# Editing an antibody against a TusA family sulfurtransferase

The starting design is an antibody Fv modelled against a sulfurtransferase TusA family protein from uncultured Cohaesibacter sp. Every structure and outcome here is a computed view of the interface, with no laboratory measurement behind it.

Target: MTELDLSDLKCPMPTLLTQKALERLMPGDRLHVTTTDPMARIDLPHFCSQKQHTLVEMHQLDDTRMIFIIQKGEADPSREA

Starting design: VH: QVQLVQSGAEVKKPGSSVKVSCKASGGTFRDYKISWVRQAPGQGLEWMGWIAPIFDMANYAQKFQGRVIITADESSNTAYMELNSLKSEDTAVYYCAKESAFGFLKTRKDKSDDSIIWGQGTMVTVSS VL: DIVLTQTPLSLPVSLGDQASISCRSSQSPRKLRPPYHDHWYLQKPGQSPKLLIYKASNRESGVPDRFSGSGSGTDFTLKISRVEAEDLGVYFCSQSRKYSGTTFGAGTKLELK

Folding the sequences together gives this model.
């Protein structure tokens, strides 16, 4: 299990670091991301949709922390442009 | 077991630059946070910055912002610290130190994330 | 900028004494949230610092149980229950957060009376 704790980081850092961590994983691998930025509830689902990753789970851990379970999708080949 | 081996001592003139290397053996270099810390003769420890190769991310102490460049080469498992515009007060032993990147990014390959390993130090003397 | 105030700066002892070194952070308690990265190091002349205690209270592998750490965040303390000759040297505290820098205390020289 790969865990990434992005607590105390604010937009745009949670999305940027999630992207960088996923680049080091293989398709189908899961990344468990913890955040405290309220914007992450909007930003990370949007990121997953745009980059064709699967948001497996999103839930509040406590008053401040939210966890995202993201499964890396297949590469989006820009088809040898 | 992780080891950090630094480049040899250097003597520099004021106004020049120095680039110190820190080669890691053992472990997974891309998962490290490599910090640079210096110690002037008879003085305490002073943090300069760190690099985390997995995120291609570096952070610098405000005192050194604009004069220090910290880089990493994953192909050689080597981190570098370059300090520009040297002055006599930059005379110090320069250390690299390794810990797990960001504390909570774990792979199932790691045995311990909490260990901190230091290089042997590199003496840099700045004199006219 | 975080400042760590380490006290005392010099601690003369006899072998077998208890020793206590404290470290206080200028960072407000509101900004210091668990987990803290509060560490203690021992440096002997001509050597690199060696980690003794990590995360305020955890002994590094190979560190004798006469070393203990307590507190965290704003105030943390290193204690040596019975000082031995090999314990002499300069002790440093440090505090960091995972995405920012590290601050070191000025050091405490543990030396014989």
């Amino acid at each position: 299990m790969t865990e990434l704790d992005l607590s105390d980081l604010k937009c745009p850092m949670p999305t940027l670091l999630t992207q960088k961590a996923l680049e080091r994983l293989m398709p189908g691998d899961r990344l468990h991301v913890t955040t405290t930025d309220p914007m992450a509830r909007i930003d990370l689902p949007h990121f997953c949709s745009q980059k064709q990753h699967t948001l497996v789970e999103m839930h509040q851990l406590d008053d401040t922390r939210m966890i995202f379970i993201i499964q890396k999708g297949e590469a989006d080949p820009s088809r040898e442009a | 077991q992780v080891q950090l081996v630094q480049s040899g001592a250097e003597v520099k003139k004021p106004g020049s630059s120095v680039k110190v290397s820190c080669k890691a053996s053992g472990g997974t270099f891309r998962d490290y946070k490599i910090s640079w810390v210096r110690q002037a003769p008879g003085q305490g420890l002073e943090w300069m910055g760190w690099i985390a190769p997995i995120f291609d991310m570096a952070n610098y102490a405000q005192k050194f912002q604009g004069r220090v460049i910290i880089t990493a080469d994953e192909s050689s498992n080597t981190a570098y610290m370059e300090l520009n515009s040297l002055k006599s007060e930059d005379t110090a032993v320069y250390y690299c130190a390794k810990e797990s990147a960001f504390g909570f990014l774990k792979t199932r390959k790691d045995k311990s994330d909490d260990s901190i390993i230091w290089g042997q130090g590199t003496m840099v003397t700045v004199s006219s | 900028d975080i400042v760590l105030t380490q006290t005392p700066l010099s601690l003369p002892v006899s072998l077998g004494d208890q020793a206590s070194i404290s470290c206080r952070s200028s960072q407000s308690p509101r900004k210091l949230r668990p987990p803290y990265h509060d560490h203690w190091y021992l440096q002997k002349p001509g050597q690199s610092p060696k980690l003794l205690i990590y995360k305020a209270s955890n002994r590094e592998s190979g560190v004798p149980d006469r070393f203990s750490g307590s507190g965290s965040g704003t105030d943390f303390t290193l204690k040596i229950s019975r000082v031995e000759a090999e314990d002499l040297g300069v002790y440093f505290c440090s505090q960091s957060r995972k995405y920012s820098g590290t601050t070191f205390g000025a050091g405490t020289k543990l030396e014989l009376k």

Numbering is sequential along each chain, without an antibody scheme. CDR-H2 lies against a target helix: heavy I54 meets target R24, heavy M57 meets target M13, and heavy F55 spans target L17, K20 and the strand residue L4. Heavy R30 sits near the like-charged target R24. In CDR-L3, light R97 forms a salt bridge with target D8, while light Y99 rests on target D5, L6 and L9.

## Trial 1: heavy F55D

Does heavy F55D enhance predicted binding?

Result: No, it is diminished. The ring covering target L4, L17 and K20 becomes a short carboxylate, probably a poor match for those leucines. No reliable pose emerges, and the start remains the working design.

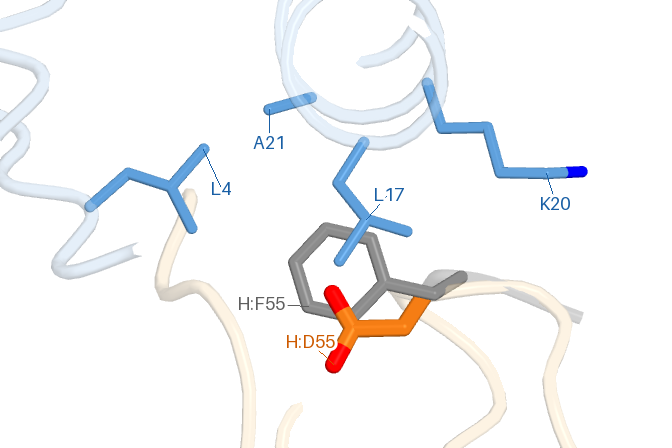
Heavy F55D is overlaid on the earlier pose, old side chain gray and new orange, with target L4, L17, K20 and A21 blue. Each close-up shows one of several predicted models, with close polar atoms joined by dashes; the text counts only contacts that most of the models share.

## Trial 2: heavy I54W, F55D and M57L

Should this combination be avoided?

Result: Yes, predicted binding drops. Three residues facing the target helix change together, and the complex cannot be placed with confidence. The aspartate alone may suffice to explain this.

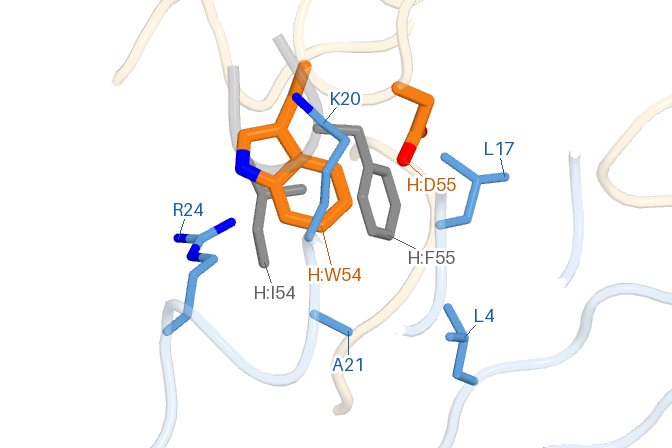
Heavy F55D and I54W appear with target L4, L17, K20, A21 and R24.

## Trial 3: heavy F104I

What is the binding consequence of heavy F104I?

Result: Enhanced predicted binding, and the edit is kept. This CDR-H3 phenylalanine only grazes target E3 and L4; isoleucine grazes those and D5. Such faint contacts do not explain the gain.

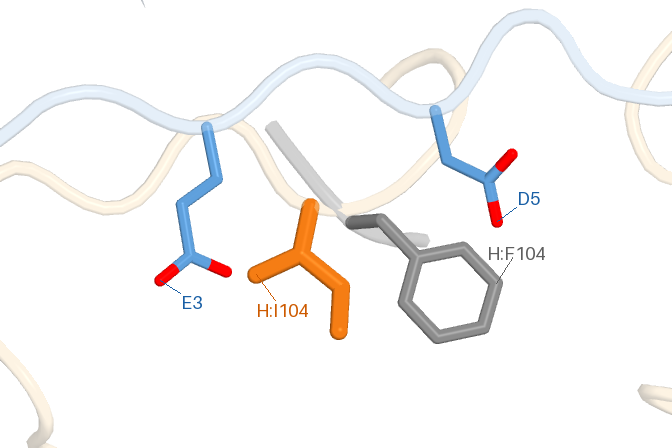
Heavy F104I appears with target E3 and D5.

## Trial 4: heavy F55L

Is predicted binding enhanced by heavy F55L?

Result: No, it is greatly diminished, with no dependable pose. Leucine is still hydrophobic, so this working design may rely on the ring's broader coverage of target L4, L17 and K20.

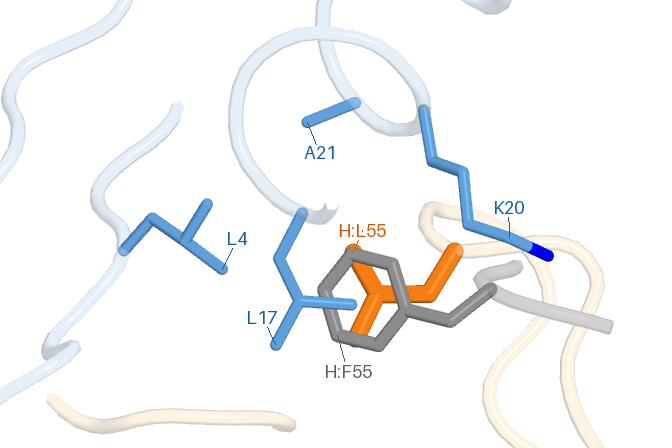
Heavy F55L appears with target L4, L17, K20 and A21.

## Trial 5: heavy I54F and A101N, light L32S

Should these edits be avoided?

Result: No, they boost predicted binding, and all are kept. Heavy I54 rests on target R24; phenylalanine also reaches A21 and makes a backbone hydrogen bond to R24. The other edited positions have no stable contact before or after, and light R97 loses its bridge to target D8. The ring plausibly helps, but is not tested alone.

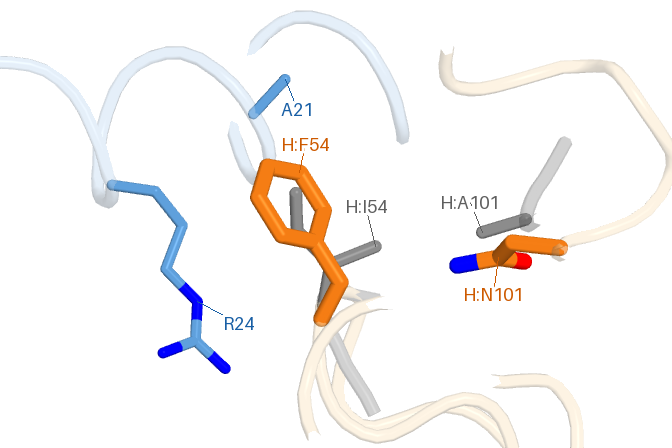
Heavy I54F and A101N appear with target A21 and R24.

## Trial 6: heavy F54K and G103I, light Y99V

What do these edits mean for binding?

Result: Greatly reduced predicted binding, without a reliable pose. Beforehand, heavy F54 covers target A21 and R24, heavy G103 grazes target D5, and light Y99 engages target L9 and the D5 backbone. Lysine may repel R24, isoleucine may crowd the loop, and valine lacks tyrosine's reach; their effects cannot be separated.

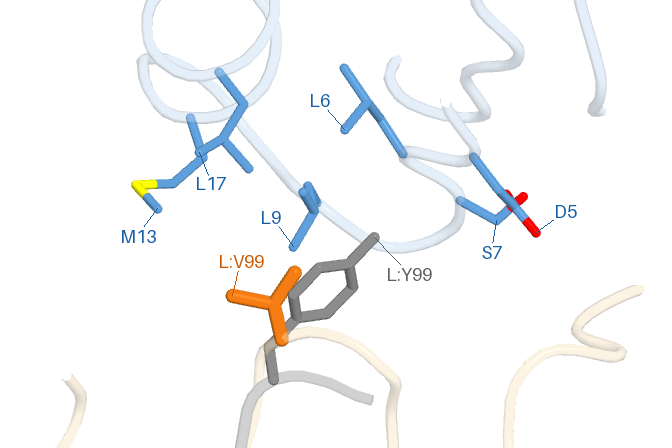
Light Y99V appears with target D5, L6, S7, L9, M13 and L17.

## Trial 7: heavy P53D

Does heavy P53D enhance predicted binding?

Result: No, it is diminished. Heavy positions 53 and 54 lose backbone hydrogen bonds to target R24, as does heavy F55 to target K20. Heavy D31 replaces heavy E74 in bridging R24, and light R97 regains target D8. Proline's rigidity may hold CDR-H2 in shape against the helix.

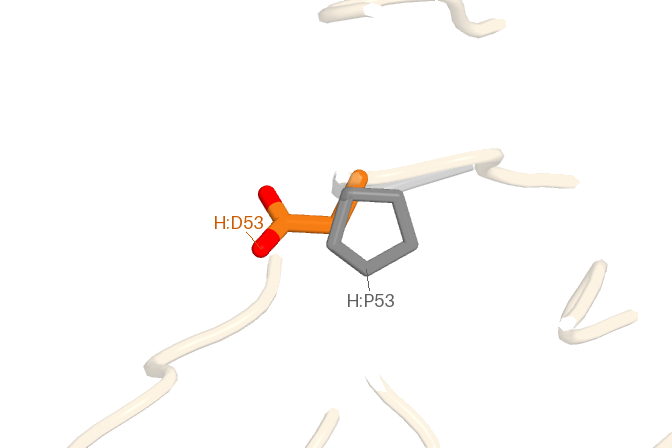
Heavy P53D appears with the old binder overlaid on the new pose and no target residue near enough to draw.

## Trial 8: heavy F55L, light Y99W

Should this pair be avoided?

Result: No, it boosts predicted binding and joins the working design. Light W99 keeps target L9, adds L6 and L17, and hydrogen-bonds to the backbone of S7 instead of D5. Heavy L55 keeps target L4 and L17 but releases K20. Heavy F54 gains target T2, and light K98 a hydrogen bond to target S7.

Leucine fares badly in trial 4, so context matters. The larger rings now at light 99 and heavy 54 may complement a smaller side chain here.

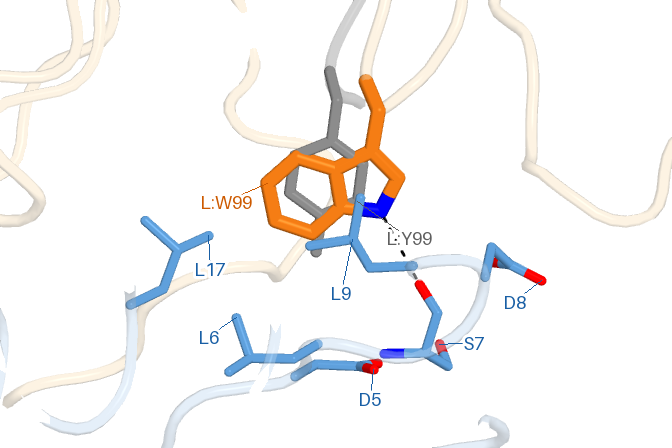
Light Y99W appears with target D5, L6, S7, D8, L9 and L17.

## Trial 9: heavy R108P, light R33A

How does replacing these arginines affect binding?

Result: Enhanced predicted binding, and both edits are kept. Heavy P108 settles against target M1, which arginine only brushes, while light A33 gives up a salt bridge to target D8. Better packing or a stiffer CDR-H3 may outweigh that loss, though neither edit is isolated.

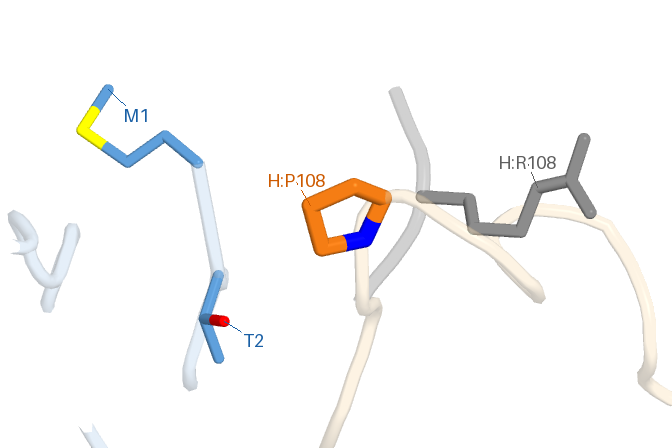
Heavy R108P appears with target M1 and T2.

## Trial 10: heavy I104L and K106V

Is predicted binding enhanced by this pair?

Result: No, it is diminished. Both positions retain their backbone pairing, with target D5 and E3 respectively, and valine adds packing against E3. However, light K98 loses a hydrogen bond to target S7 and its bridge to D8, suggesting an indirect cost.

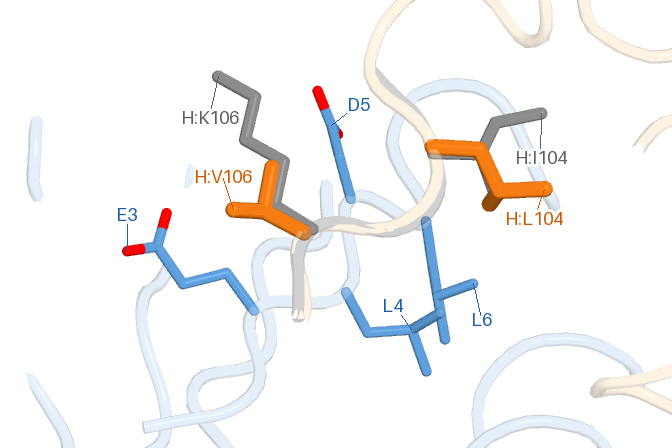
Heavy I104L and K106V appear with target E3, L4, D5 and L6.

## Trial 11: heavy L105R, light K98I

Should these edits be avoided?

Result: Yes, predicted binding drops. Light K98 bridges target D5 and D8 and hydrogen-bonds to S7; uncharged isoleucine merely brushes D5. Heavy 105, formerly in faint contact, now lies against target E3. Backbone pairing with the target strand moves from heavy 104 and 106 to 103 and 105. Either disturbance could contribute.

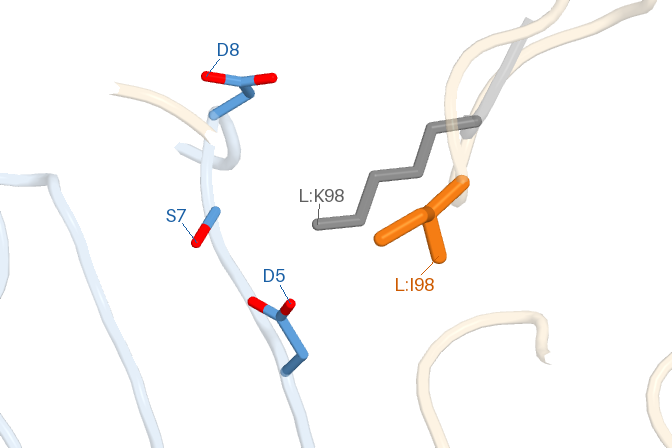
Light K98I appears with target D5, S7 and D8.

## Trial 12: heavy I104L, light A33S

What is this pair's binding consequence?

Result: Reduced predicted binding. Heavy 104 keeps its backbone bond to target D5, and light 33 still lacks stable contact. Light K98 again loses its bridge to target D8, hinting that the shared I104L edit disturbs it.

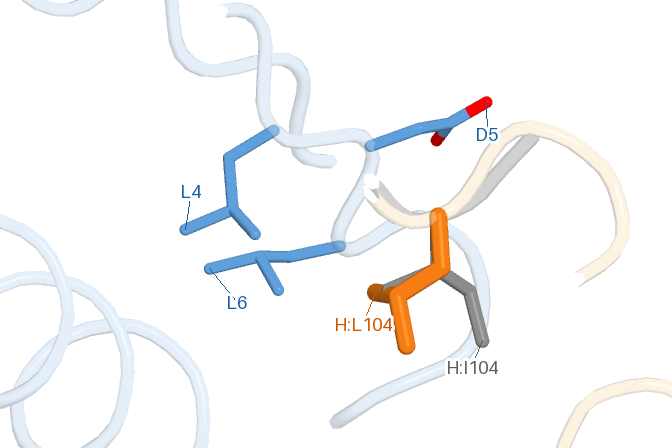
Heavy I104L appears with target L4, D5 and L6.

## Trial 13: heavy F54M and F102L, light A56I

Do these edits enhance predicted binding?

Result: No, it is greatly diminished. Heavy M54 retains target R24 but loses A21; the other edited positions have no lasting contact either way. The pose shifts, adding some hydrophobic packing but breaking the bonds from heavy P53 to target R24 and heavy D56 to target K20. Flexible methionine may anchor less well than a ring, though the other edits could matter.

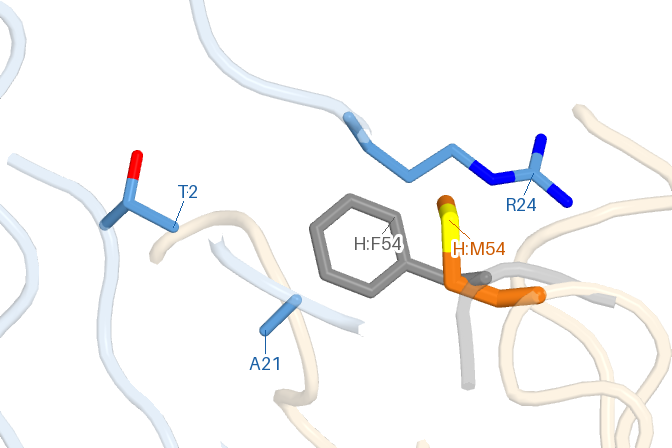
Heavy F54M appears with target T2, A21 and R24.

## Trial 14: light A33S and K98I

Should this combination be avoided?

Result: Yes, predicted binding drops sharply. Light 33 still has no stable contact, while light I98 forfeits lysine's bonds to target D5, S7 and D8, the likelier cause. Heavy I104 also loses its backbone bond to target D5.

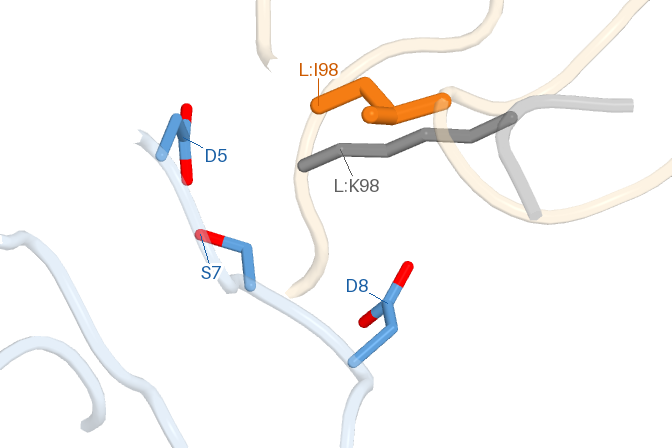
Light K98I is shown beside target D5, S7 and D8.

## Trial 15: heavy L105R, light K31S and P34G

How do these edits affect binding?

Result: Reduced predicted binding. Heavy R105 gains a salt bridge to target E3, but strand pairing shifts as in trial 11, and heavy P108 leaves target M1. Light G34 only skims target D8, where proline packs, and light 31 has no stable contact. The new bridge apparently cannot offset these changes.

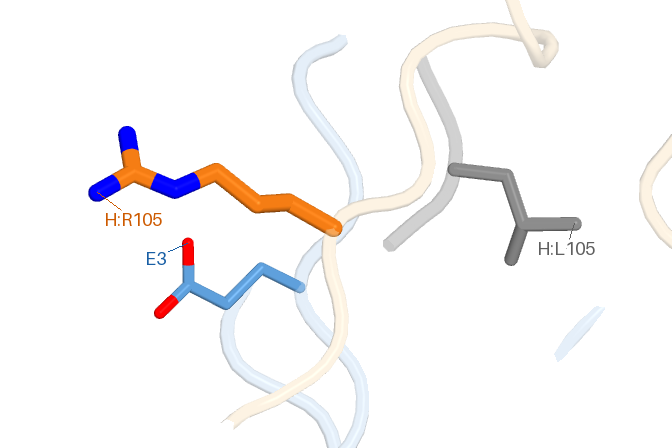
Heavy L105R appears with target E3, the old binder overlaid on the new pose.

## Trial 16: heavy L55F

Does restoring phenylalanine enhance predicted binding?

Result: No, it is diminished. Leucine now touches only target L4, and the ring adds L17 and K20. Yet heavy P53 loses its hydrogen bond to target R24, and heavy D56 its packing against target K20. In this setting, extra bulk may unseat CDR-H2.

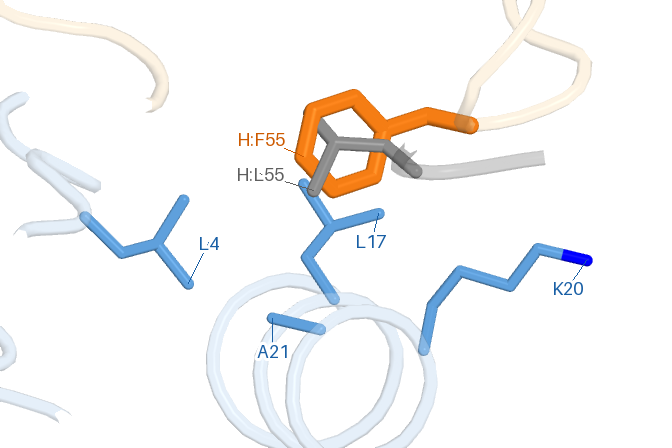
Heavy L55F appears with target L4, L17, K20 and A21.

## Trial 17: light K98I

Should light K98I on its own be avoided?

Result: Yes, predicted binding drops sharply. Isoleucine rests against target D5 but cannot reproduce lysine's salt bridges to D5 and D8 or hydrogen bonds to S7. Light R97 picks up target D8 without rescuing the design. This isolated edit suggests that the acidic patch needs a well-placed positive charge.

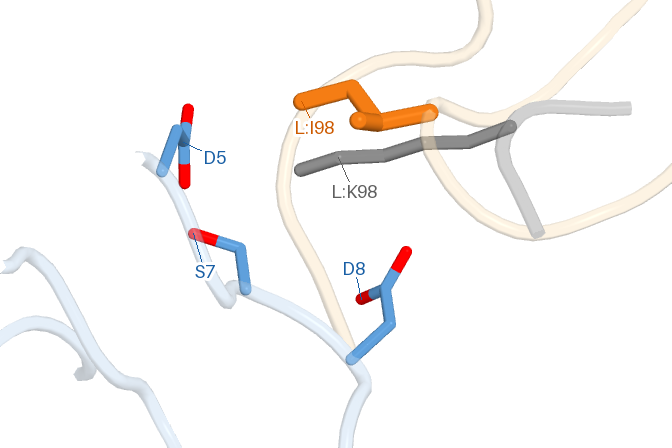
Light K98I is drawn with target D5, S7 and D8.

## The resulting design

The best design comes from trial 9 and is predicted to bind far better than the start, with a confidently modelled interface. It carries heavy I54F, F55L, A101N, F104I and R108P, plus light L32S, R33A and Y99W.

Sequence: VH: QVQLVQSGAEVKKPGSSVKVSCKASGGTFRDYKISWVRQAPGQGLEWMGWIAPFLDMANYAQKFQGRVIITADESSNTAYMELNSLKSEDTAVYYCAKESNFGILKTPKDKSDDSIIWGQGTMVTVSS VL: DIVLTQTPLSLPVSLGDQASISCRSSQSPRKSAPPYHDHWYLQKPGQSPKLLIYKASNRESGVPDRFSGSGSGTDFTLKISRVEAEDLGVYFCSQSRKWSGTTFGAGTKLELK

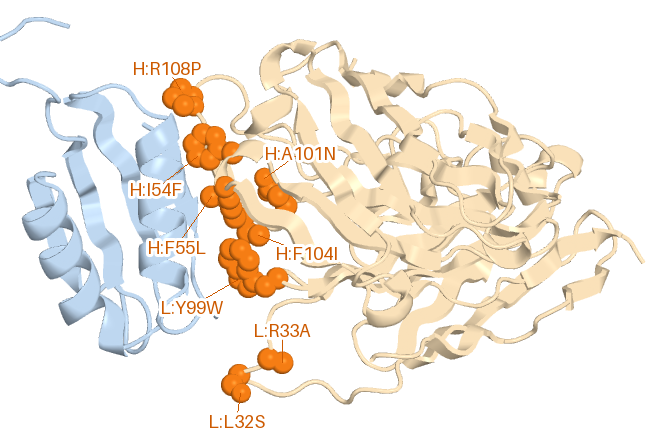
The whole complex shows the target in pale blue, the binder in pale orange and the changed side chains as orange spheres.

## What this target wants

The predictions favor lysine at light 98 for target D5, S7 and D8, beside a large aromatic, tryptophan, at light 99 for target L6, L9 and L17. In CDR-H2 they favor proline at heavy 53, phenylalanine at heavy 54 over target A21 and R24, and a hydrophobic residue at heavy 55: phenylalanine initially, leucine once those rings are present. Acidic heavy D56 and E74 complement target K20 and R24.

Along the target strand, heavy I104 and K106 pair backbones with D5 and E3, heavy K111 bridges to E3, and heavy P108 covers nearby M1.

The predictions disfavor aspartate at heavy 53 or 55, isoleucine at light 98, and the combinations containing heavy I104L or L105R or replacing heavy F54. An added contact appears to offer little when it displaces established bonds nearby.